# Substitutions in a minibinder against a type I restriction modification specificity protein

The target is a bacterial type I restriction modification DNA specificity domain-containing protein.

Target sequence: MKKIDITEWKEFEIKELFTINPTKYHRLTNKDLMQDDGENPVIVNSSFNNGIGGYTNYELTEKGNVITFSDTTTSDSIFYQPNDFVGYSHVQVVKPISNIEKWNRYSLLFFTAIFKKKASLMNYDYVNKFTRADALKLKVKLPIDINGELNWEYMESFIKRLETRERERVQAILQAI

Starting binder sequence: VPFADLSPAEQVERQAEIDENFRELVRRVRKNLLQIFFAKQLRKFEAALERLAAGGGLSPELQRIVEEELEEYRS

Predicted complex (target, then binder):
């Protein structure tokens, strides 16, 4: 896997690539929303478990292949969501403006890692909240091809190789359990 | 400034920076993948790794893999 000289990457503002909007959610208390036998993940204000705070059988409200974060916690709440989910109050959804077919699991996971790193440097917390406006103004560097366009192949290959390796390692661990 | 135009000393420093940026990106991607694989059970996964690492019955290669995953999970 080719190592990266980030100085050769191009800078983009998040707003050039993505929209950020509040998630759709059921206006219910947690007691009424969260169900022990629930099958639909609820993405909440959490820095753990890929943002999943519980499960429900209420209707899915958001399509997967997006990025979520909470605007009431730290930047550690930024997650790629592979599956459809139920949104939550103060949880934001990040969606591509264009190149919809190119922004897939692999390229979004690559972007998520870059986005998390940049946001972590800004020291957001409960006092200096990570708002939609702050997220949209962030600038990130992303790899480009010879034509100056986003290097989709590099981002996808990077993630695919790491995902394959990690899946093999997890399988070896699970066999030893 | 292109890598090839740097002095030898500057090339050493730039290469160290490139290597560190690469390791950081790899670490973050691996952590994200683990959270997706084990989204509900991350603490149970960590405990299982700790038991495996301490148990002493693993091959040297699997022992190394378990210890690396535990380090990445905690970082």
């Amino acid at each position: 896997m080719k190592k990266i000289d980030i100085t050769e990457w191009k800078e983009f503002e998040i707003k050039e690539l993505f929209t950020i909007n509040p998630t759709k959610y059921h206006r219910l208390t947690n007691k009424d929303l969260m169900q022990d036998d629930g099958e639909n993940p609820v993405i909440v204000n959490s820095s753990f478990n890929n943002g999943i705070g519980g499960y429900t059988n209420y209707e899915l409200t958001e399509k997967g292949n997006v990025i979520t974060f909470s605007d009431t916690t730290t930047s550690d709440s930024i997650f790629y969501q592979p599956n459809d989910f139920v949104g939550y109050s103060h949880v934001q959804v990040v969606k591509p403006i264009s190149n919809i077919e190119k922004w897939n699991r692999y390229s979004l996971l690559f972007f998520t890692a870059i986005f998390k790193k940049k946001a972590s440097l800004m020291n957001y917390d409960y006092v200096n909240k990570f708002t939609r406006a702050d997220a949209l103004k962030l600038k990130v560097k992303l790899p480009i091809d010879i034509n100056g366009e986003l290097n989709w192949e590099y981002m996808e290959s990077f993630i695919k190789r790491l995902e394959t390796r990690e899946r093999e390692r997890v399988q070896a661990i699970l066999q030893a359990i | 400034v292109p890598f090839a135009d740097l002095s030898p000393a500057e090339q050493v420093e730039r290469q160290a920076e490139i290597d560190e940026n690469f390791r950081e990106l790899v670490r973050r991607v691996r952590k994200n993948l683990l959270q997706i694989f084990f989204a509900k059970q991350l603490r149970k996964f960590e405990a299982a790794l700790e038991r495996l690492a301490a148990g002493g019955g693993l091959s040297p290669e699997l022992q190394r893999i378990v210890e690396e995953e535990l380090e990445e999970y905690r970082s």

The structures and binding effects here may be plausible, but all are computed rather than measured.

## Step 1: Leu52Ile

With Leu52Ile, binding is expected to stay level with the starting design, which remains the running best. Leu52, on binder helix 2, rests against target Ala176 and Ile177, whereas isoleucine finds no lasting partner. That hydrophobic contact may be dispensable, or offset by shifts elsewhere, such as binder Ile36 meeting target Pro82.

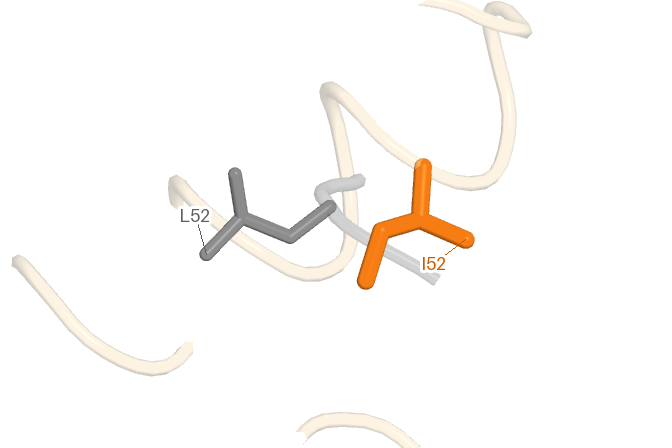
Leu52Ile, with the old binder overlaid on the new pose, the old side chain gray and the new one orange; target residues, otherwise blue, are too distant to appear. Dashes in these pictures mark polar contacts in a single prediction; a bond that most other predictions lack is treated as absent in the text.

## Step 2: Leu25Arg + Arg30Gln

Per the model, Leu25Arg + Arg30Gln probably lowers affinity sharply. On binder helix 1, Leu25 sits among target Phe110, Ile114 and Phe158, while Arg30 forms a salt bridge with target Glu166. The variant cannot be placed reliably, but putting a charge into a hydrophobic patch and removing an ion pair could both hurt.

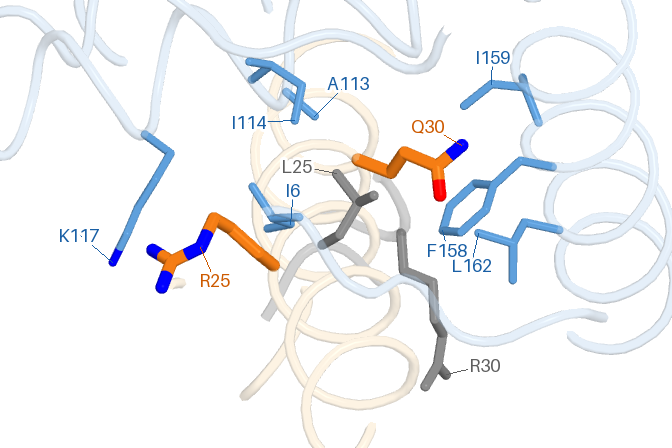
Leu25Arg + Arg30Gln overlaid on the earlier pose, near target Ile114, Phe158 and Leu162.

## Step 3: Leu25Tyr + Arg30Asp

Leu25Tyr + Arg30Asp in the binder is expected to lower affinity greatly. Again, the new contacts are uncertain. Tyrosine may be too bulky or polar for the patch that holds leucine, and aspartate would bring a negative charge near target Glu166.

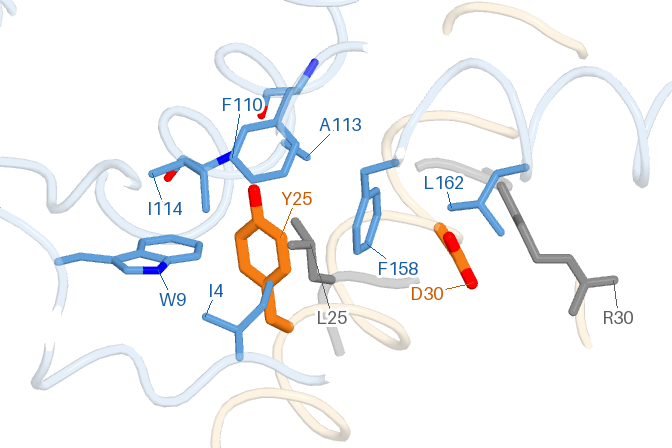
Leu25Tyr + Arg30Asp overlaid on the earlier pose, near target Phe110, Ile114 and Phe158.

## Step 4: Phe22Val + Leu62Pro

According to the structural model, Phe22Val + Leu62Pro decreases binding. Phe22 on binder helix 1 covers target Met1, Lys3 and Phe158, and Leu62 on helix 3 touches target Ala172. No dependable pose emerges. Valine probably covers less surface, and proline could disturb helix 3.

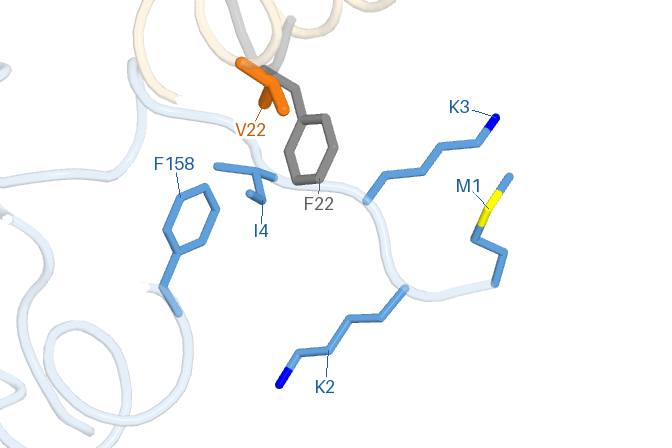
Phe22Val beside target Met1, Lys3 and Phe158.

## Step 5: Phe22Met + Asn32Thr

Phe22Met + Asn32Thr gives a predicted weaker binder. Its placement is unresolved, but flexible methionine may be a poor substitute for the flat ring at binder position 22. Farther along helix 1, Asn32 lies against target Lys116, a contact that branched threonine might not reproduce.

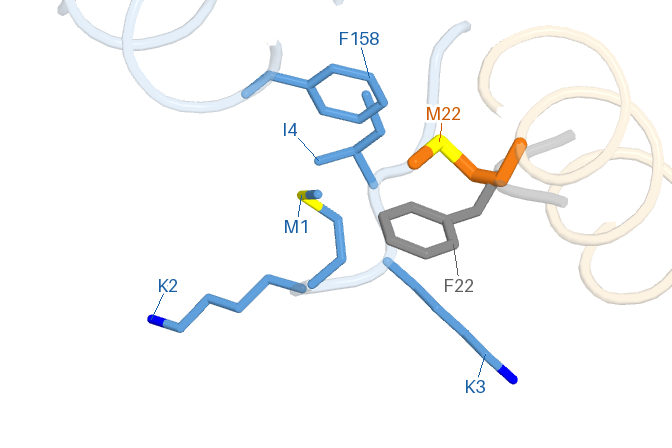
Phe22Met with target Met1, Lys3, Ile4 and Phe158.

## Step 6: Ile18His + Lys40His

Once Ile18His + Lys40His is introduced, binding is expected to fall relative to the running best. These binder helix 1 residues originally lean on target Asp5 and Tyr55, respectively. Histidine's polar ring may replace their aliphatic surfaces poorly, though there is no trustworthy pose to check this against.

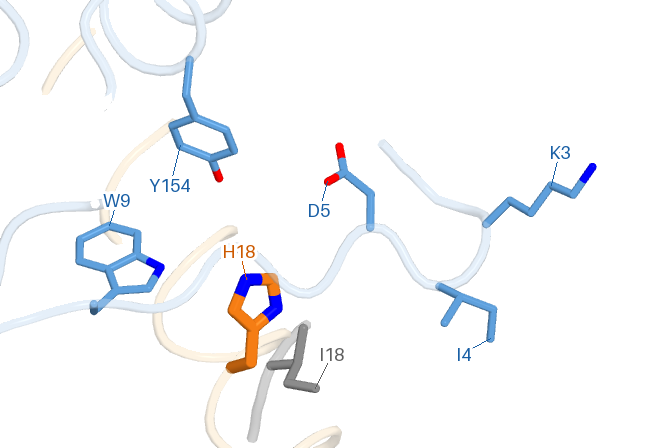
Ile18His near target Lys3, Ile4 and Asp5.

## Step 7: Val26Leu + Ala39Phe

The model suggests that Val26Leu + Ala39Phe lowers affinity severely. On binder helix 1, Val26 meets target Leu162, while Ala39 only grazes target Asn49, Asn50 and Ile52. Both substitutions add bulk, so crowding at either site is plausible, but the variant's binding geometry is uncertain.

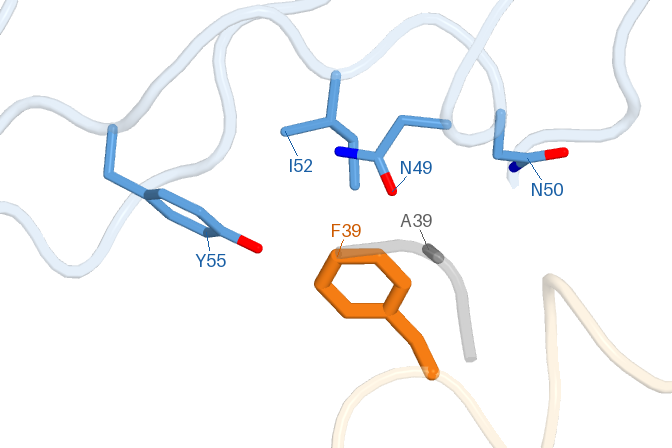
Ala39Phe near target Asn49, Asn50, Ile52 and Tyr55.

## Step 8: Phe45Pro

Phe45Pro in the binder is expected to raise affinity greatly, and it is carried forward. Phe45, early in helix 2, contacts target Ile173, whereas proline meets target Asn49. Binder Phe38 now reaches Ile173, and binder Gln41 and Leu42 settle against target Leu174, although some contacts go, including binder Lys40 with target Tyr55.

Proline is often comfortable near the start of a helix. It may shape the preceding turn, or removing the large ring may let neighbouring residues sit better on the target.

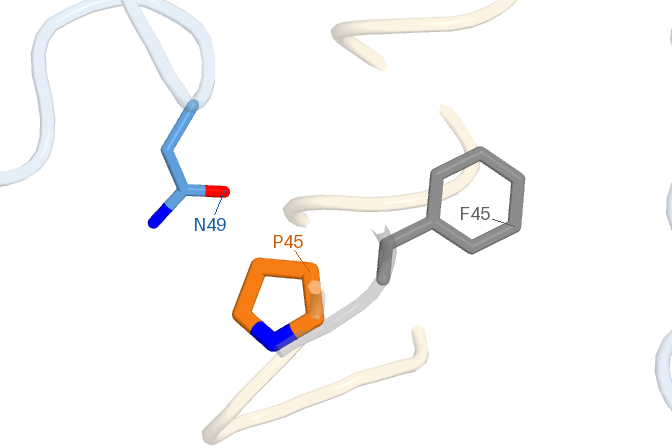
Phe45Pro beside target Asn49, with the old binder overlaid on the new pose.

## Step 9: Ile18Gln + Arg28Glu

In the structural model, Ile18Gln + Arg28Glu decreases binding. On binder helix 1, Gln18 keeps the contact with target Asp5, adds Ile4 and hydrogen bonds to the Ile6 backbone. Binder Arg28 lies near the like-charged target Lys117, whereas Glu28 forms a salt bridge with target Lys116. These changes look favorable and do not explain the drop. Losses elsewhere, such as binder Val29 leaving target Phe158, may contribute.

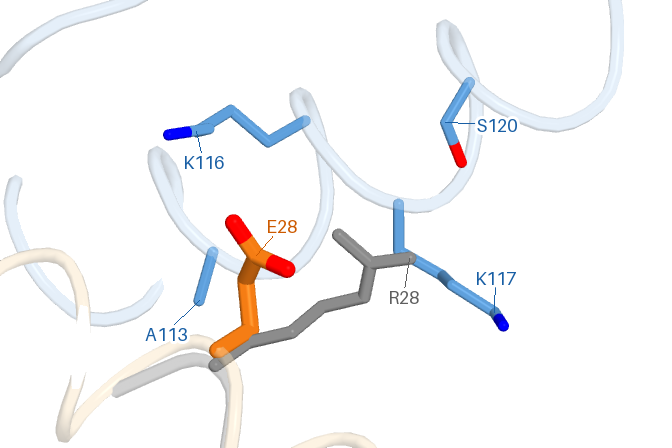
Arg28Glu among target Ala113, Lys116, Lys117 and Ser120.

## Step 10: Leu34Lys + Phe38Tyr

Leu34Lys + Phe38Tyr brings essentially no predicted change in binding, and is not kept. On binder helix 1, Leu34 hardly reaches the target, while lysine pairs with target Glu166 but also approaches the positive Arg169. Binder Tyr38 keeps phenylalanine's contact with target Val170 and loses Ile173. The gains and costs may cancel.

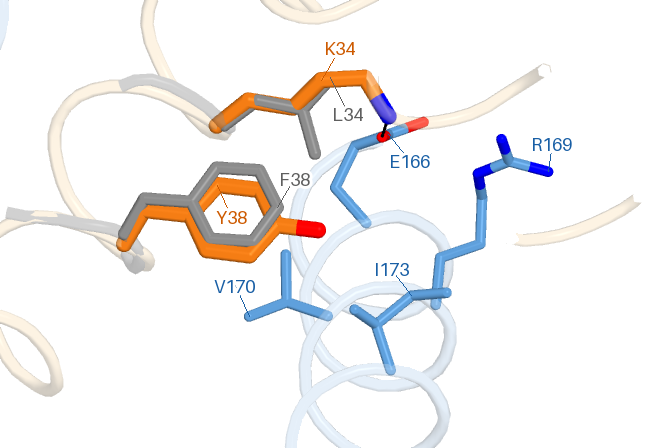
Leu34Lys + Phe38Tyr facing target Glu166, Arg169, Val170 and Ile173.

## Step 11: Val26Phe

With Val26Phe, binding is expected to fall far below the running best. Binder Val26 now fits against target Phe158 and Leu162, but phenylalanine keeps only Leu162. This single substitution suggests that the site has room for only a small side chain, which also fits step 7.

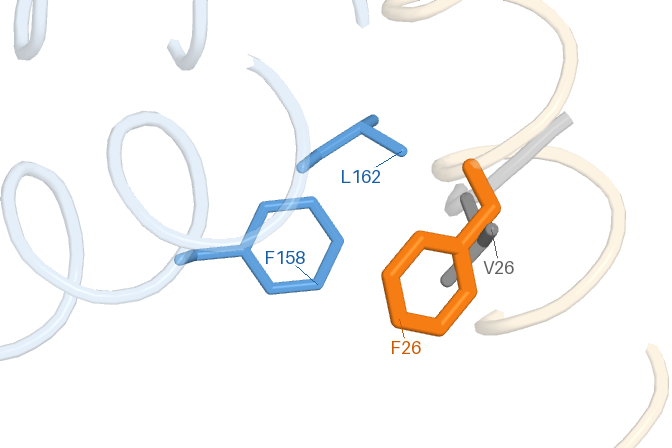
Val26Phe beside target Phe158 and Leu162.

## Step 12: Val29Gln + Glu72Gln

Per the model, Val29Gln + Glu72Gln probably lowers affinity. Val29 on binder helix 1 nestles against target Phe158, Ile159 and Leu162. Glutamine loses Ile159 and hydrogen bonds to the target Phe110 backbone, which may not repay the cost of burying an amide. On binder helix 3, position 72 gives up only a marginal contact with target Phe48.

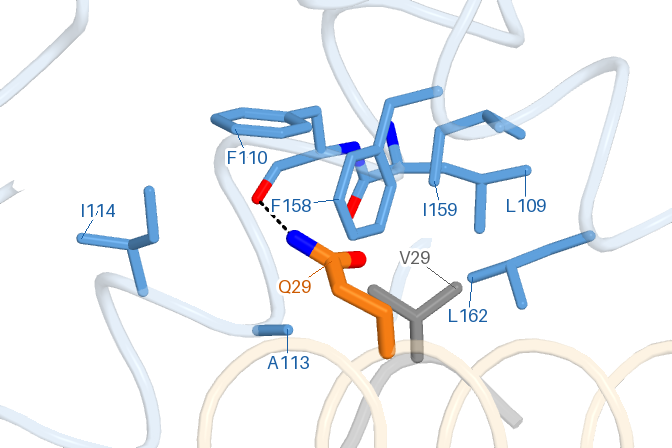
Val29Gln among target Phe110, Ala113, Phe158, Ile159 and Leu162.

## Step 13: Phe38Leu + Gln41His

Phe38Leu + Gln41His is expected to raise affinity, and both join Phe45Pro in the running best. Near the end of binder helix 1, Phe38 contacts target Val170 and Ile173, while leucine only brushes Val170. Binder His41 rests on target Leu174, as glutamine does. Elsewhere, binder Leu49 replaces Leu52 against target Ile173, and binder Gln35 meets target Asn50. The local contacts do not explain the gain, and neither substitution can be credited alone.

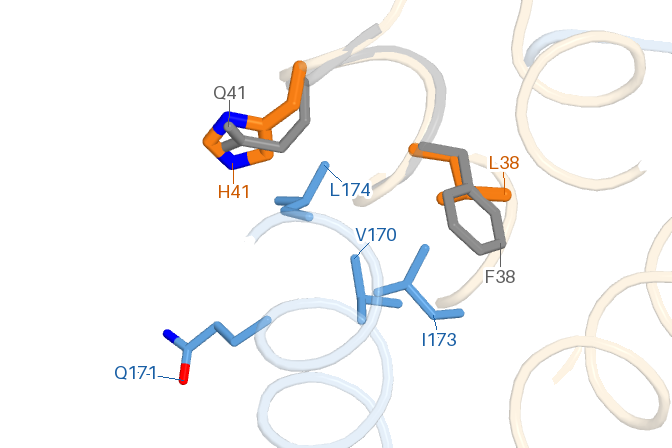
Phe38Leu + Gln41His near target Val170, Ile173 and Leu174.

## Step 14: Val26Leu + Arg43Trp

According to the structural model, Val26Leu + Arg43Trp greatly decreases binding. Arg43, in a binder loop, hydrogen bonds to the target Gly38 backbone and lies against Tyr55; tryptophan holds neither contact. Binder Leu26 still touches target Phe158 and Leu162, but may fit too tightly. Either substitution could be responsible.

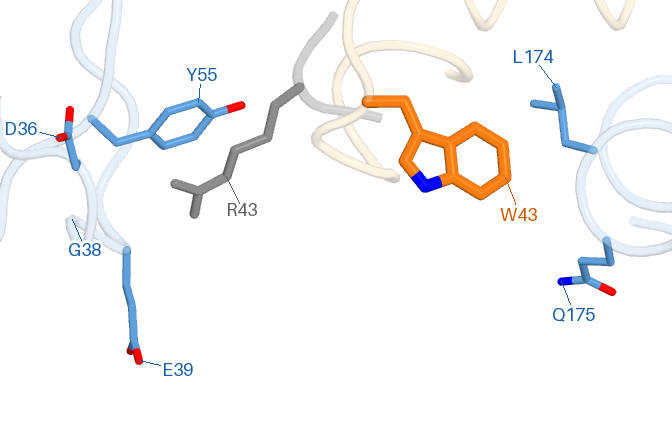
Arg43Trp with target Asp36, Gly38, Glu39 and Tyr55.

## Step 15: Arg28Glu + Glu72Leu

Arg28Glu + Glu72Leu gives a predicted stronger binder, and both are carried forward. Binder Arg28 hydrogen bonds to target Ser120 but sits beside the positive Lys117. Glutamate instead contacts target Ala113 and forms a salt bridge with Lys116. Binder position 72 goes from no stable contact to skimming target Glu166.

Better charge matching is a reasonable explanation, but Arg28Glu is not isolated. The same salt bridge appears in step 9, so the partner substitution or the changed background apparently matters.

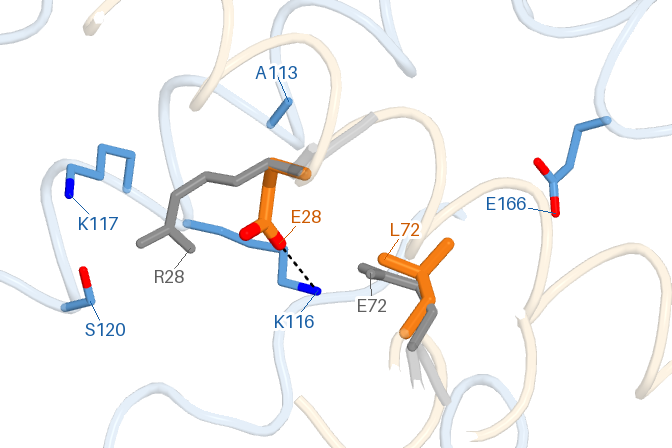
Arg28Glu + Glu72Leu with target Ala113, Lys116, Lys117 and Glu166.

## Step 16: Ala48Gln + Leu58Met

With Ala48Gln + Leu58Met, binding is expected to stay about level, so the running best is unchanged. On binder helix 2, glutamine makes fuller contact with target Ile177 than alanine does. At binder loop position 58, both leucine and methionine only graze target Ala176. Extra contact at this edge seems to add little.

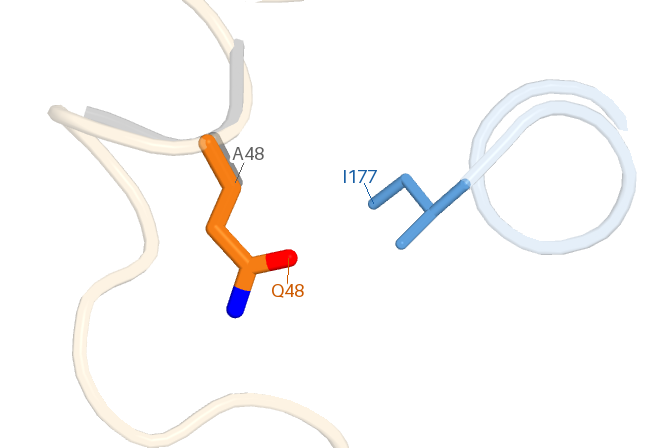
Ala48Gln beside target Ile177.

## What this target wants from a binder

The overall best design carries Arg28Glu + Phe38Leu + Gln41His + Phe45Pro + Glu72Leu. It is predicted to bind far better than the start, with a confidently modelled interface.

Final binder sequence: VPFADLSPAEQVERQAEIDENFRELVREVRKNLLQIFLAKHLRKPEAALERLAAGGGLSPELQRIVEEELELYRS

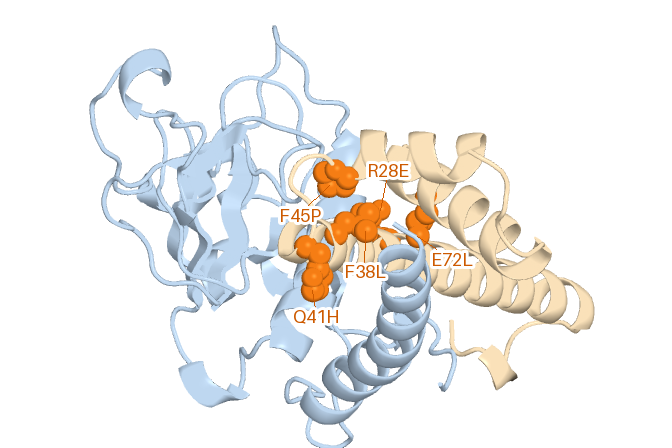
The final complex, with the target pale blue, the binder pale orange and side chains that differ from the start as orange spheres.

The predictions favor a closely fitted hydrophobic face on binder helix 1: aromatic Phe22, aliphatic Leu25 and Leu33, and small Val26 and Val29. Together they cover the target patch around Phe110, Ile114, Phe158 and Leu162. Binder Phe37, Leu42, Leu49 and Ile65 extend the coverage along target Val170, Ile173 and Leu174. Proline at binder position 45 is the only predicted gain traced to a single substitution, while Leu38 with His41, and Glu28 with Leu72, are favored as pairs.

Around this core, the models favor complementary charges. Binder Asp19, Glu24 and Glu28 face target Lys3, Lys117 and Lys116, binder Arg14 and Arg30 face target Asp5 and Glu166, and binder Glu68 and Glu69 face target Arg169. Binder Gln35 and Arg43 add hydrogen bonds to the target backbone.

The clearest thing to avoid is extra bulk at binder position 26. On the less direct evidence of paired substitutions, the predictions also disfavor polar residues at 18, 25 and 29, losing the ring at 22, and replacing Arg30 or Arg43. The changes tried at binder positions 34, 48, 52 and 58 make little predicted difference.